# Nanobody variants against an HPr-rel-A system PqqD family protein from Sphingomonadaceae

Target sequence: MTTPTYSTDFPQSCRTHPIDGMTLVFHRPSGTTHFLDSPVPEMLALLADRPMDAARLTAALCARLALREDEEARAVVEARLAELVGVGLVQAR

Starting nanobody (VHH), numbered sequentially along the chain: QLQLVESGGGLVQAGGSMRLSCAASRNFRRDSVGWHRQAPGKQRELVAKILFSRTDYADSVKGRFTISRDNTKNTVYLQMNSLKVEDTAVYYCAATPASTLGYYWGQGTQVTVSS

All structures and changes in binding are computational predictions, unconfirmed by measurement.

## R54→Q

Carrying R54→Q, the nanobody is predicted to be a weaker binder than its parent, the best design so far, which here is the starting sequence. In the parent, R54 of CDR2 lies against target L65 and hydrogen-bonds to its backbone. The variant cannot be placed reliably, but the shorter glutamine may reach L65 less well. The parent is retained.

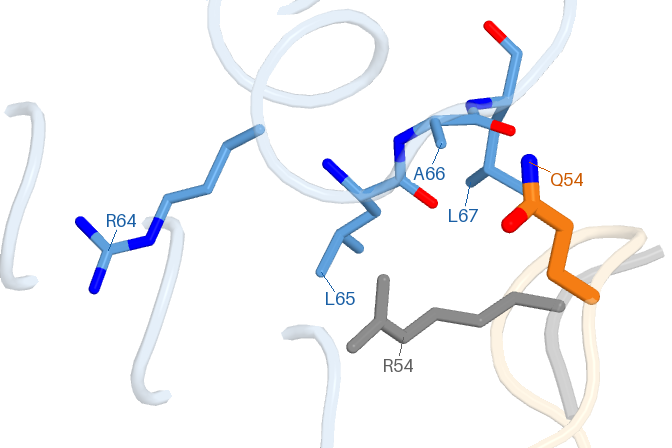
R54→Q overlaid on the parent's pose, with the old side chain in gray, the new one in orange and target R64, L65, A66 and L67 in blue. Throughout, dashed lines are the polar contacts of just the one model drawn; the text counts only contacts that most of the models share.

## R54→T

R54→T is predicted to impair binding severely. No dependable pose shows what replaces the arginine's contacts with target L65. Threonine is short and branches close to the backbone, so it plausibly cannot span the gap.

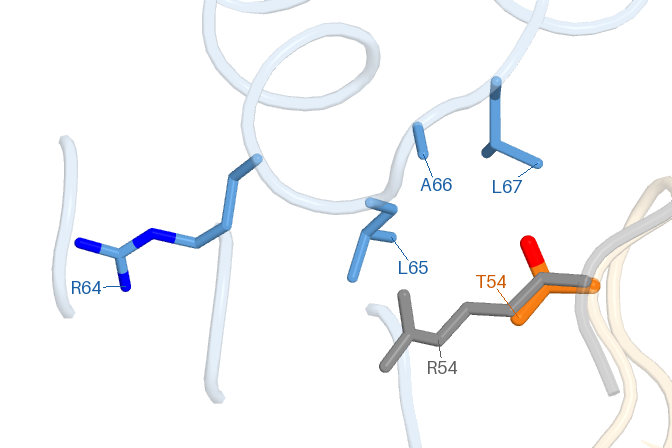
R54→T beside target R64, L65, A66 and L67.

## R54→I

The expectation is that R54→I greatly weakens binding. Isoleucine could in principle pack against target L65 as the arginine does, yet this design has no well-defined pose. Hydrophobicity alone appears insufficient at position 54, where length and shape may also matter.

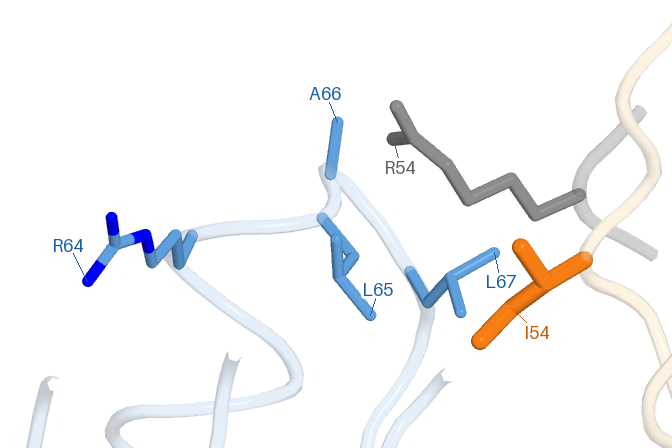
R54→I beside target residues R64 to L67.

## R30→M + R54→F

The predicted affinity of the R30→M + R54→F variant decreases sharply. In the parent, R30 of CDR1 forms a salt bridge with target E72 and rests on V76, while binder R54 engages target L65. Methionine cannot form the salt bridge, and phenylalanine cannot donate the arginine's hydrogen bond. With the pose uncertain and two positions changed, the loss cannot be assigned to either mutation.

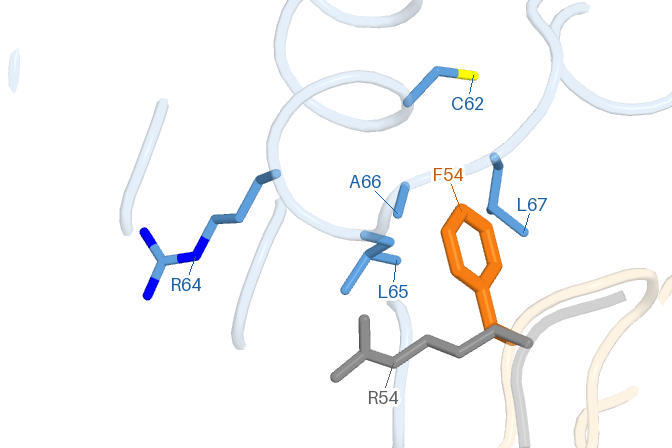
R54→F overlaid on the parent's pose, near target C62 and R64 to L67.

## F52→Q

In the model, F52→Q makes the nanobody a looser binder than the parent. F52 of CDR2 covers a largely nonpolar patch formed by target L67, E72, A73 and V76. The glutamine's placement is unresolved, but a polar amide is probably a poor substitute for the ring on this surface.

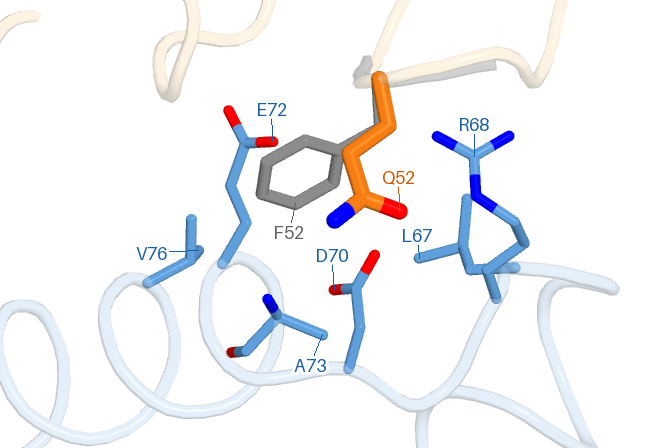
F52→Q among target L67, E72, A73 and V76.

## L101→N

Under L101→N, computed binding to the target is much worse. L101 of CDR3 nestles among target H34, L36, E83, L84 and V87, where a strand meets a helix. The variant yields no trustworthy pose; the smaller, polar asparagine presumably fills this mostly hydrophobic site poorly. The starting sequence remains the parent.

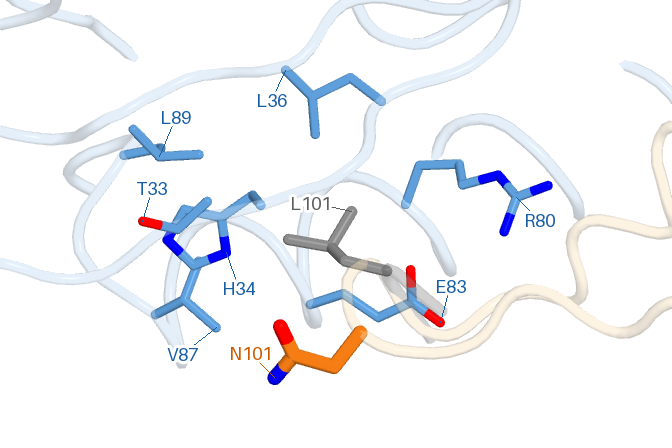
L101→N near target H34, L36, E83 and V87.

## S32→N

Carrying S32→N, the nanobody is predicted to be a much stronger binder than the parent. At this CDR1 position, serine and asparagine both hydrogen-bond to the backbone of target S38, so the contacts do not explain the gain. The longer amide may make that bond with better geometry. This design becomes the parent.

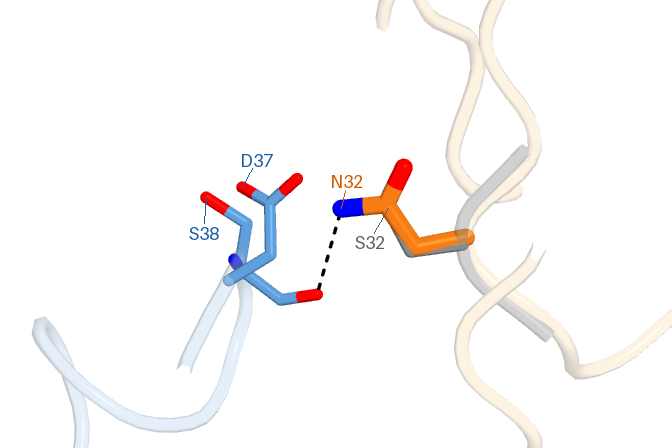
S32→N beside target D37 and S38.

## S99→H

S99→H is predicted to improve binding. Both the serine and the histidine at this CDR3 position only graze target A79 and E83, and no new contact accounts for the difference. The mutation is carried forward, giving a parent with N32 and H99.

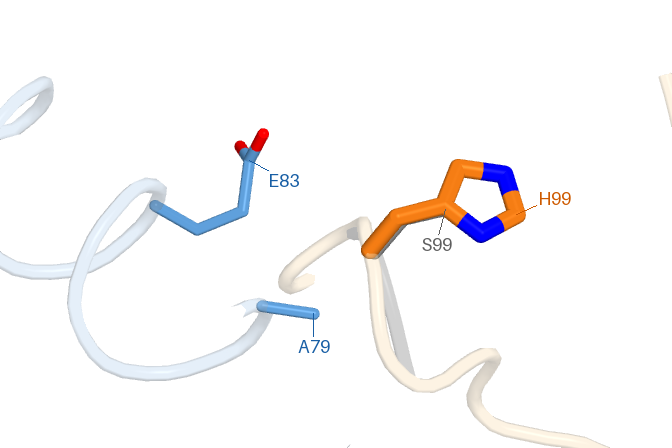
S99→H near target A79 and E83.

## F52→Y

F52→Y is expected to weaken binding substantially. The tyrosine still touches target E72 and A73, but gives up L67 and V76 to lie against D70 and hydrogen-bond to it. Binder R30 gains packing on target E72. The framework, however, loses the R44 salt bridge and E45 backbone hydrogen bond to target D20, along with the contact between binder L46 and target G21. Accommodating the hydroxyl may pull the ring off its nonpolar patch and shift the whole nanobody. The parent keeps F52.

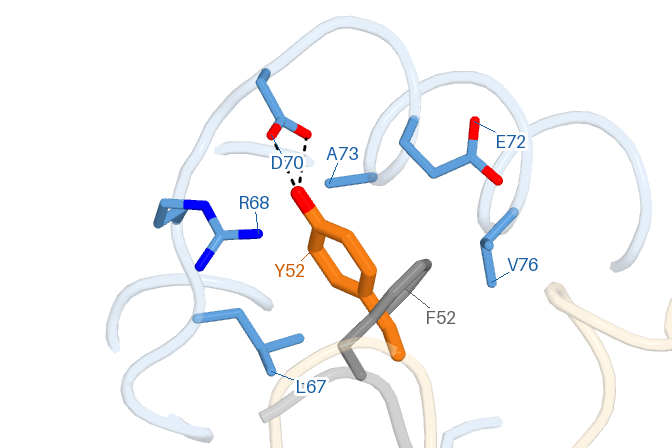
F52→Y among target L67, D70, E72, A73 and V76.

## L51→R + T96→R

The modelled affinity of the L51→R + T96→R variant falls steeply. In the parent, L51 of CDR2 rests on target S38 and P39, and T96 of CDR3 holds target R80 through backbone and side-chain hydrogen bonds. No reliable pose emerges for the variant. Arginine could crowd the target loop from position 51 or repel target R80 from position 96, and this design does not separate those effects.

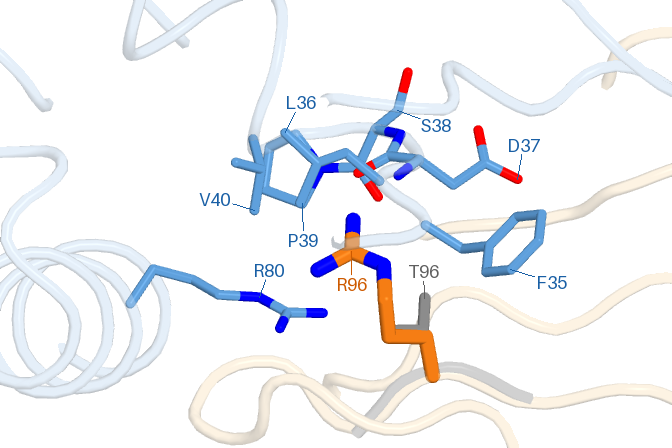
T96→R overlaid on the parent's pose, near target F35 to V40 and R80.

## T96→K

T96→K is predicted to make the nanobody a far looser binder than the parent. Lysine removes the hydroxyl that bonds to target R80 and would bring a positive charge close to that arginine. Although the pose is undetermined, the result suggests that a long, cationic residue at position 96 is harmful even with binder L51 intact.

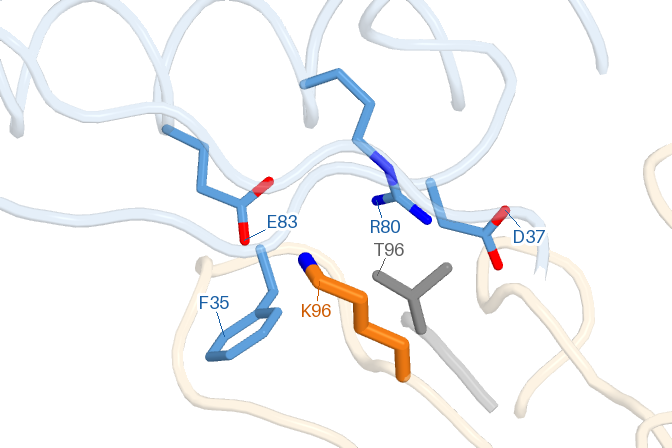
T96→K near target F35, D37, R80 and E83.

## A98→V + L101→Y

Under A98→V + L101→Y, predicted binding is far worse. In the parent's CDR3, A98 touches target V76 and bonds through its backbone to target R80, while L101 sits among target H34, E83, L84 and V87. Both replacements add bulk and may overfill a close fit. The variant has no settled pose, and neither mutation can be singled out.

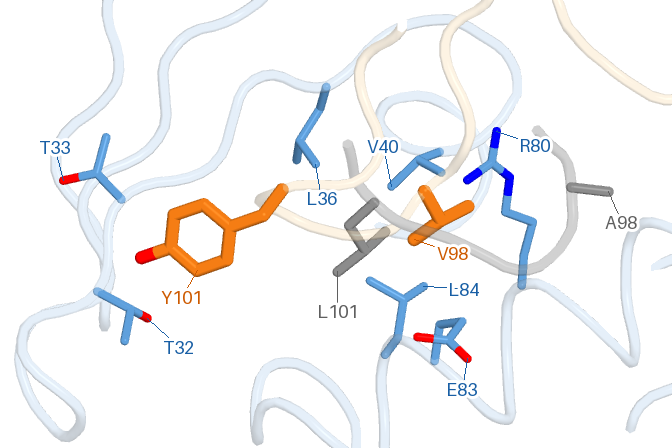
A98→V + L101→Y overlaid on the parent's pose, near target L36, R80, E83 and L84.

## N32→Y

Carrying N32→Y, the nanobody is expected to be a much weaker binder than the parent. The mutation removes the amide that bonds to the backbone of target S38, and the resulting complex cannot be modelled with confidence. An aromatic ring is probably too large for a site that accommodates serine and asparagine. N32 is retained.

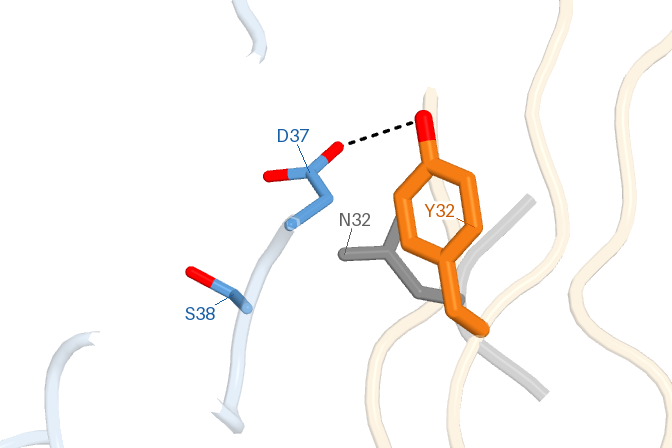
N32→Y beside target D37 and S38.

## F52→R + A98→F

F52→R + A98→F is predicted to impair binding. R52 leaves the phenylalanine's nonpolar patch to form a salt bridge with target D70 and a hydrogen bond to the backbone of target R68, whose like charge lies close by. F98 keeps the alanine's contacts with target V76 and R80 and adds A79. Elsewhere, binder R30 trades its salt bridge with target E72 for packing, and binder T96 loses its backbone bond to target R80. The new contacts apparently fail to offset those lost, though each mutation's share is unknown.

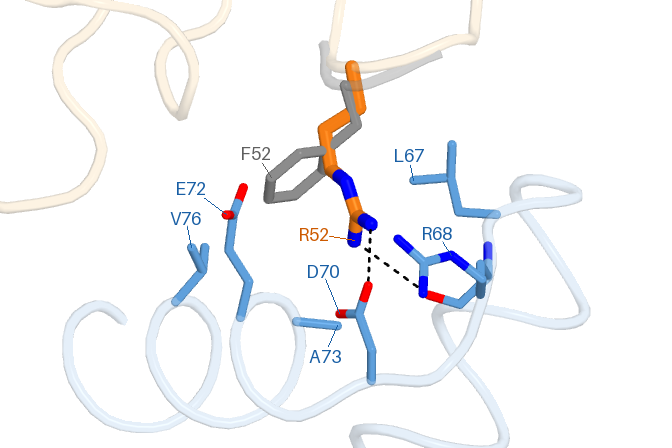
F52→R among target L67, R68, D70, E72, A73 and V76.

## R30→H

The expectation is that R30→H weakens binding considerably. Histidine lies against target E72 and V76 but, being shorter and mostly uncharged, does not reproduce the arginine's salt bridge to E72. In the framework, H36 loses its packing against target D20, and R44 loses its salt bridge to the same residue. The CDR1 charge pair may therefore help orient the whole binder. The parent is unchanged.

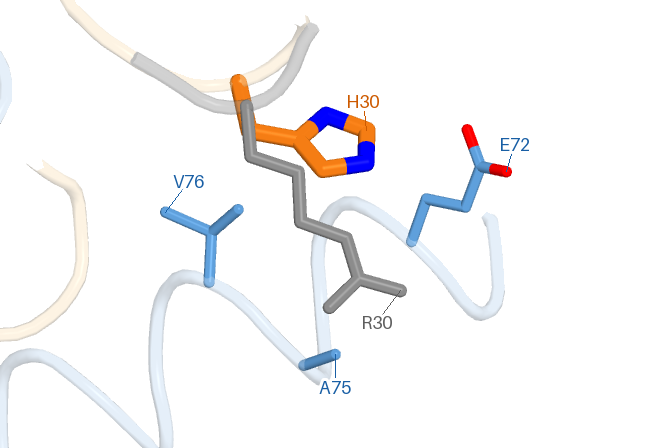
R30→H beside target E72, A75 and V76.

## F28→I + R54→Y

The predicted affinity of the F28→I + R54→Y variant increases. Position 28 of CDR1 makes no persistent target contact before or after. In this parent, R54 only rests against target L65, whereas Y54 covers both L65 and L67. Binder K49 also gains a hydrogen bond to target S38 as binder L51 loses contact with that serine. A long aromatic side chain spanning both leucines is a plausible source of the gain, but an indirect contribution from I28 cannot be excluded. Both mutations are carried forward.

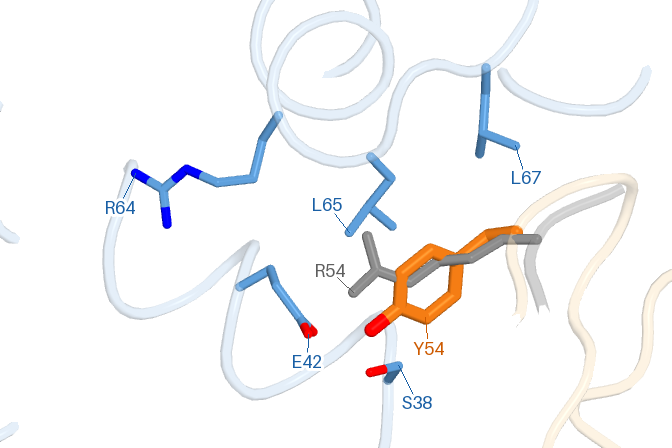
R54→Y near target S38, E42, R64, L65 and L67.

## F52→Y + Y103→L

In the model, F52→Y + Y103→L makes the nanobody a much looser binder than the parent. Y52 again leaves target L67 and V76, here hydrogen-bonding to R68 and D70. In CDR3, L103 keeps the tyrosine's packing on target M22 and F35 but loses both packing and a hydrogen bond with D37. Binder R30 gains contacts with target E72 and R80, as does binder N32 with target D37, yet framework H36, E45 and L46 all lose their hydrogen bonds to target D20. F52→Y alone is strongly unfavorable in an earlier parent, so the cost of Y103→L is unclear.

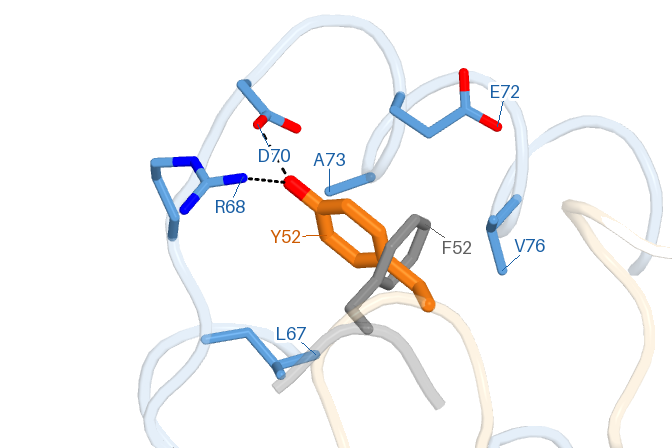
F52→Y among target L67, R68, D70, E72, A73 and V76.

## F52→L

Under F52→L, predicted binding is essentially unaffected. Leucine covers the same target residues as phenylalanine: L67, E72, A73 and V76. Binder R30 and L101 pick up contacts with target A75 and E83, respectively, while binder A98 loses target V76. The patch seems to need a fitting hydrophobic side chain, which need not be aromatic. The parent is retained.

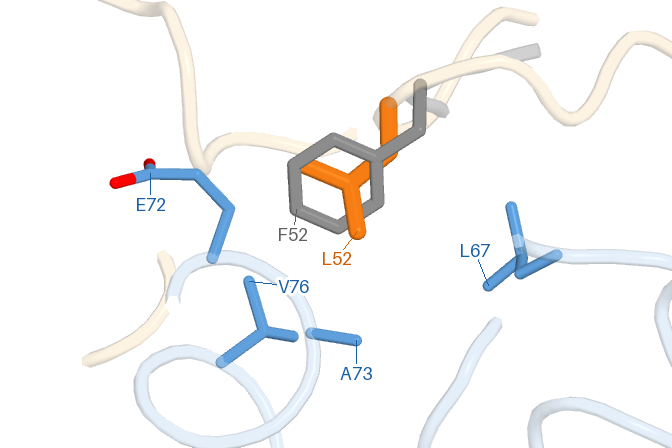
F52→L among target L67, E72, A73 and V76.

## F28→I + S32→N + R54→Y + S99→H

The best design in the series combines these four mutations. It is predicted to bind far better than the starting nanobody, and its interface is modelled with confidence.

Final sequence: QLQLVESGGGLVQAGGSMRLSCAASRNIRRDNVGWHRQAPGKQRELVAKILFSYTDYADSVKGRFTISRDNTKNTVYLQMNSLKVEDTAVYYCAATPAHTLGYYWGQGTQVTVSS

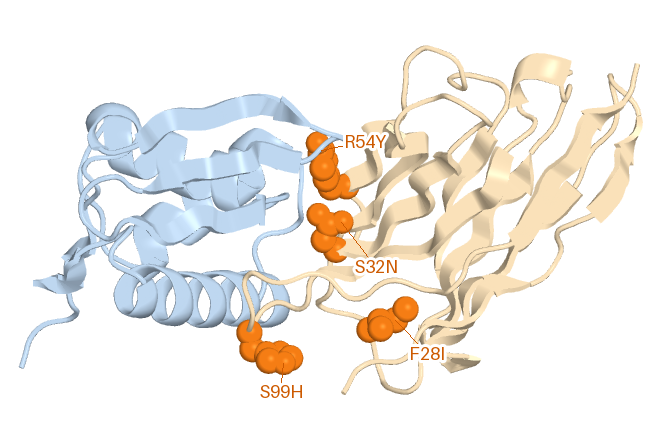
The final complex, with the target in pale blue, the binder in pale orange and the side chains of binder I28, N32, Y54 and H99 as orange spheres.

The predictions favor hydrophobic side chains on two target surfaces. The region from target L65 to V76 suits phenylalanine or leucine at binder position 52 and tyrosine at 54, the latter assessed only together with I28. The site around target L84 and V87 suits leucine at 101.

Around these surfaces, the predictions favor specific polar partners: arginine at binder position 30 for target E72, asparagine at 32 for target D37 and S38, and threonine at 96, which joins the CDR3 backbone in holding target R80. Histidine is preferred to serine at 99 for no evident structural reason. The final model also pairs binder R29 with target E72, and binder K49 and Y103 with target D37, although none is varied alone. Framework H36, R44, E45 and L46 grip target D20, and several poorer designs loosen that grip.

The predictions disfavor glutamine or β-branched residues at binder position 54, polar groups at 52 (even a tyrosine hydroxyl), asparagine at 101, a bulky ring at 32, a long positive side chain at 96 and loss of the salt bridge at 30.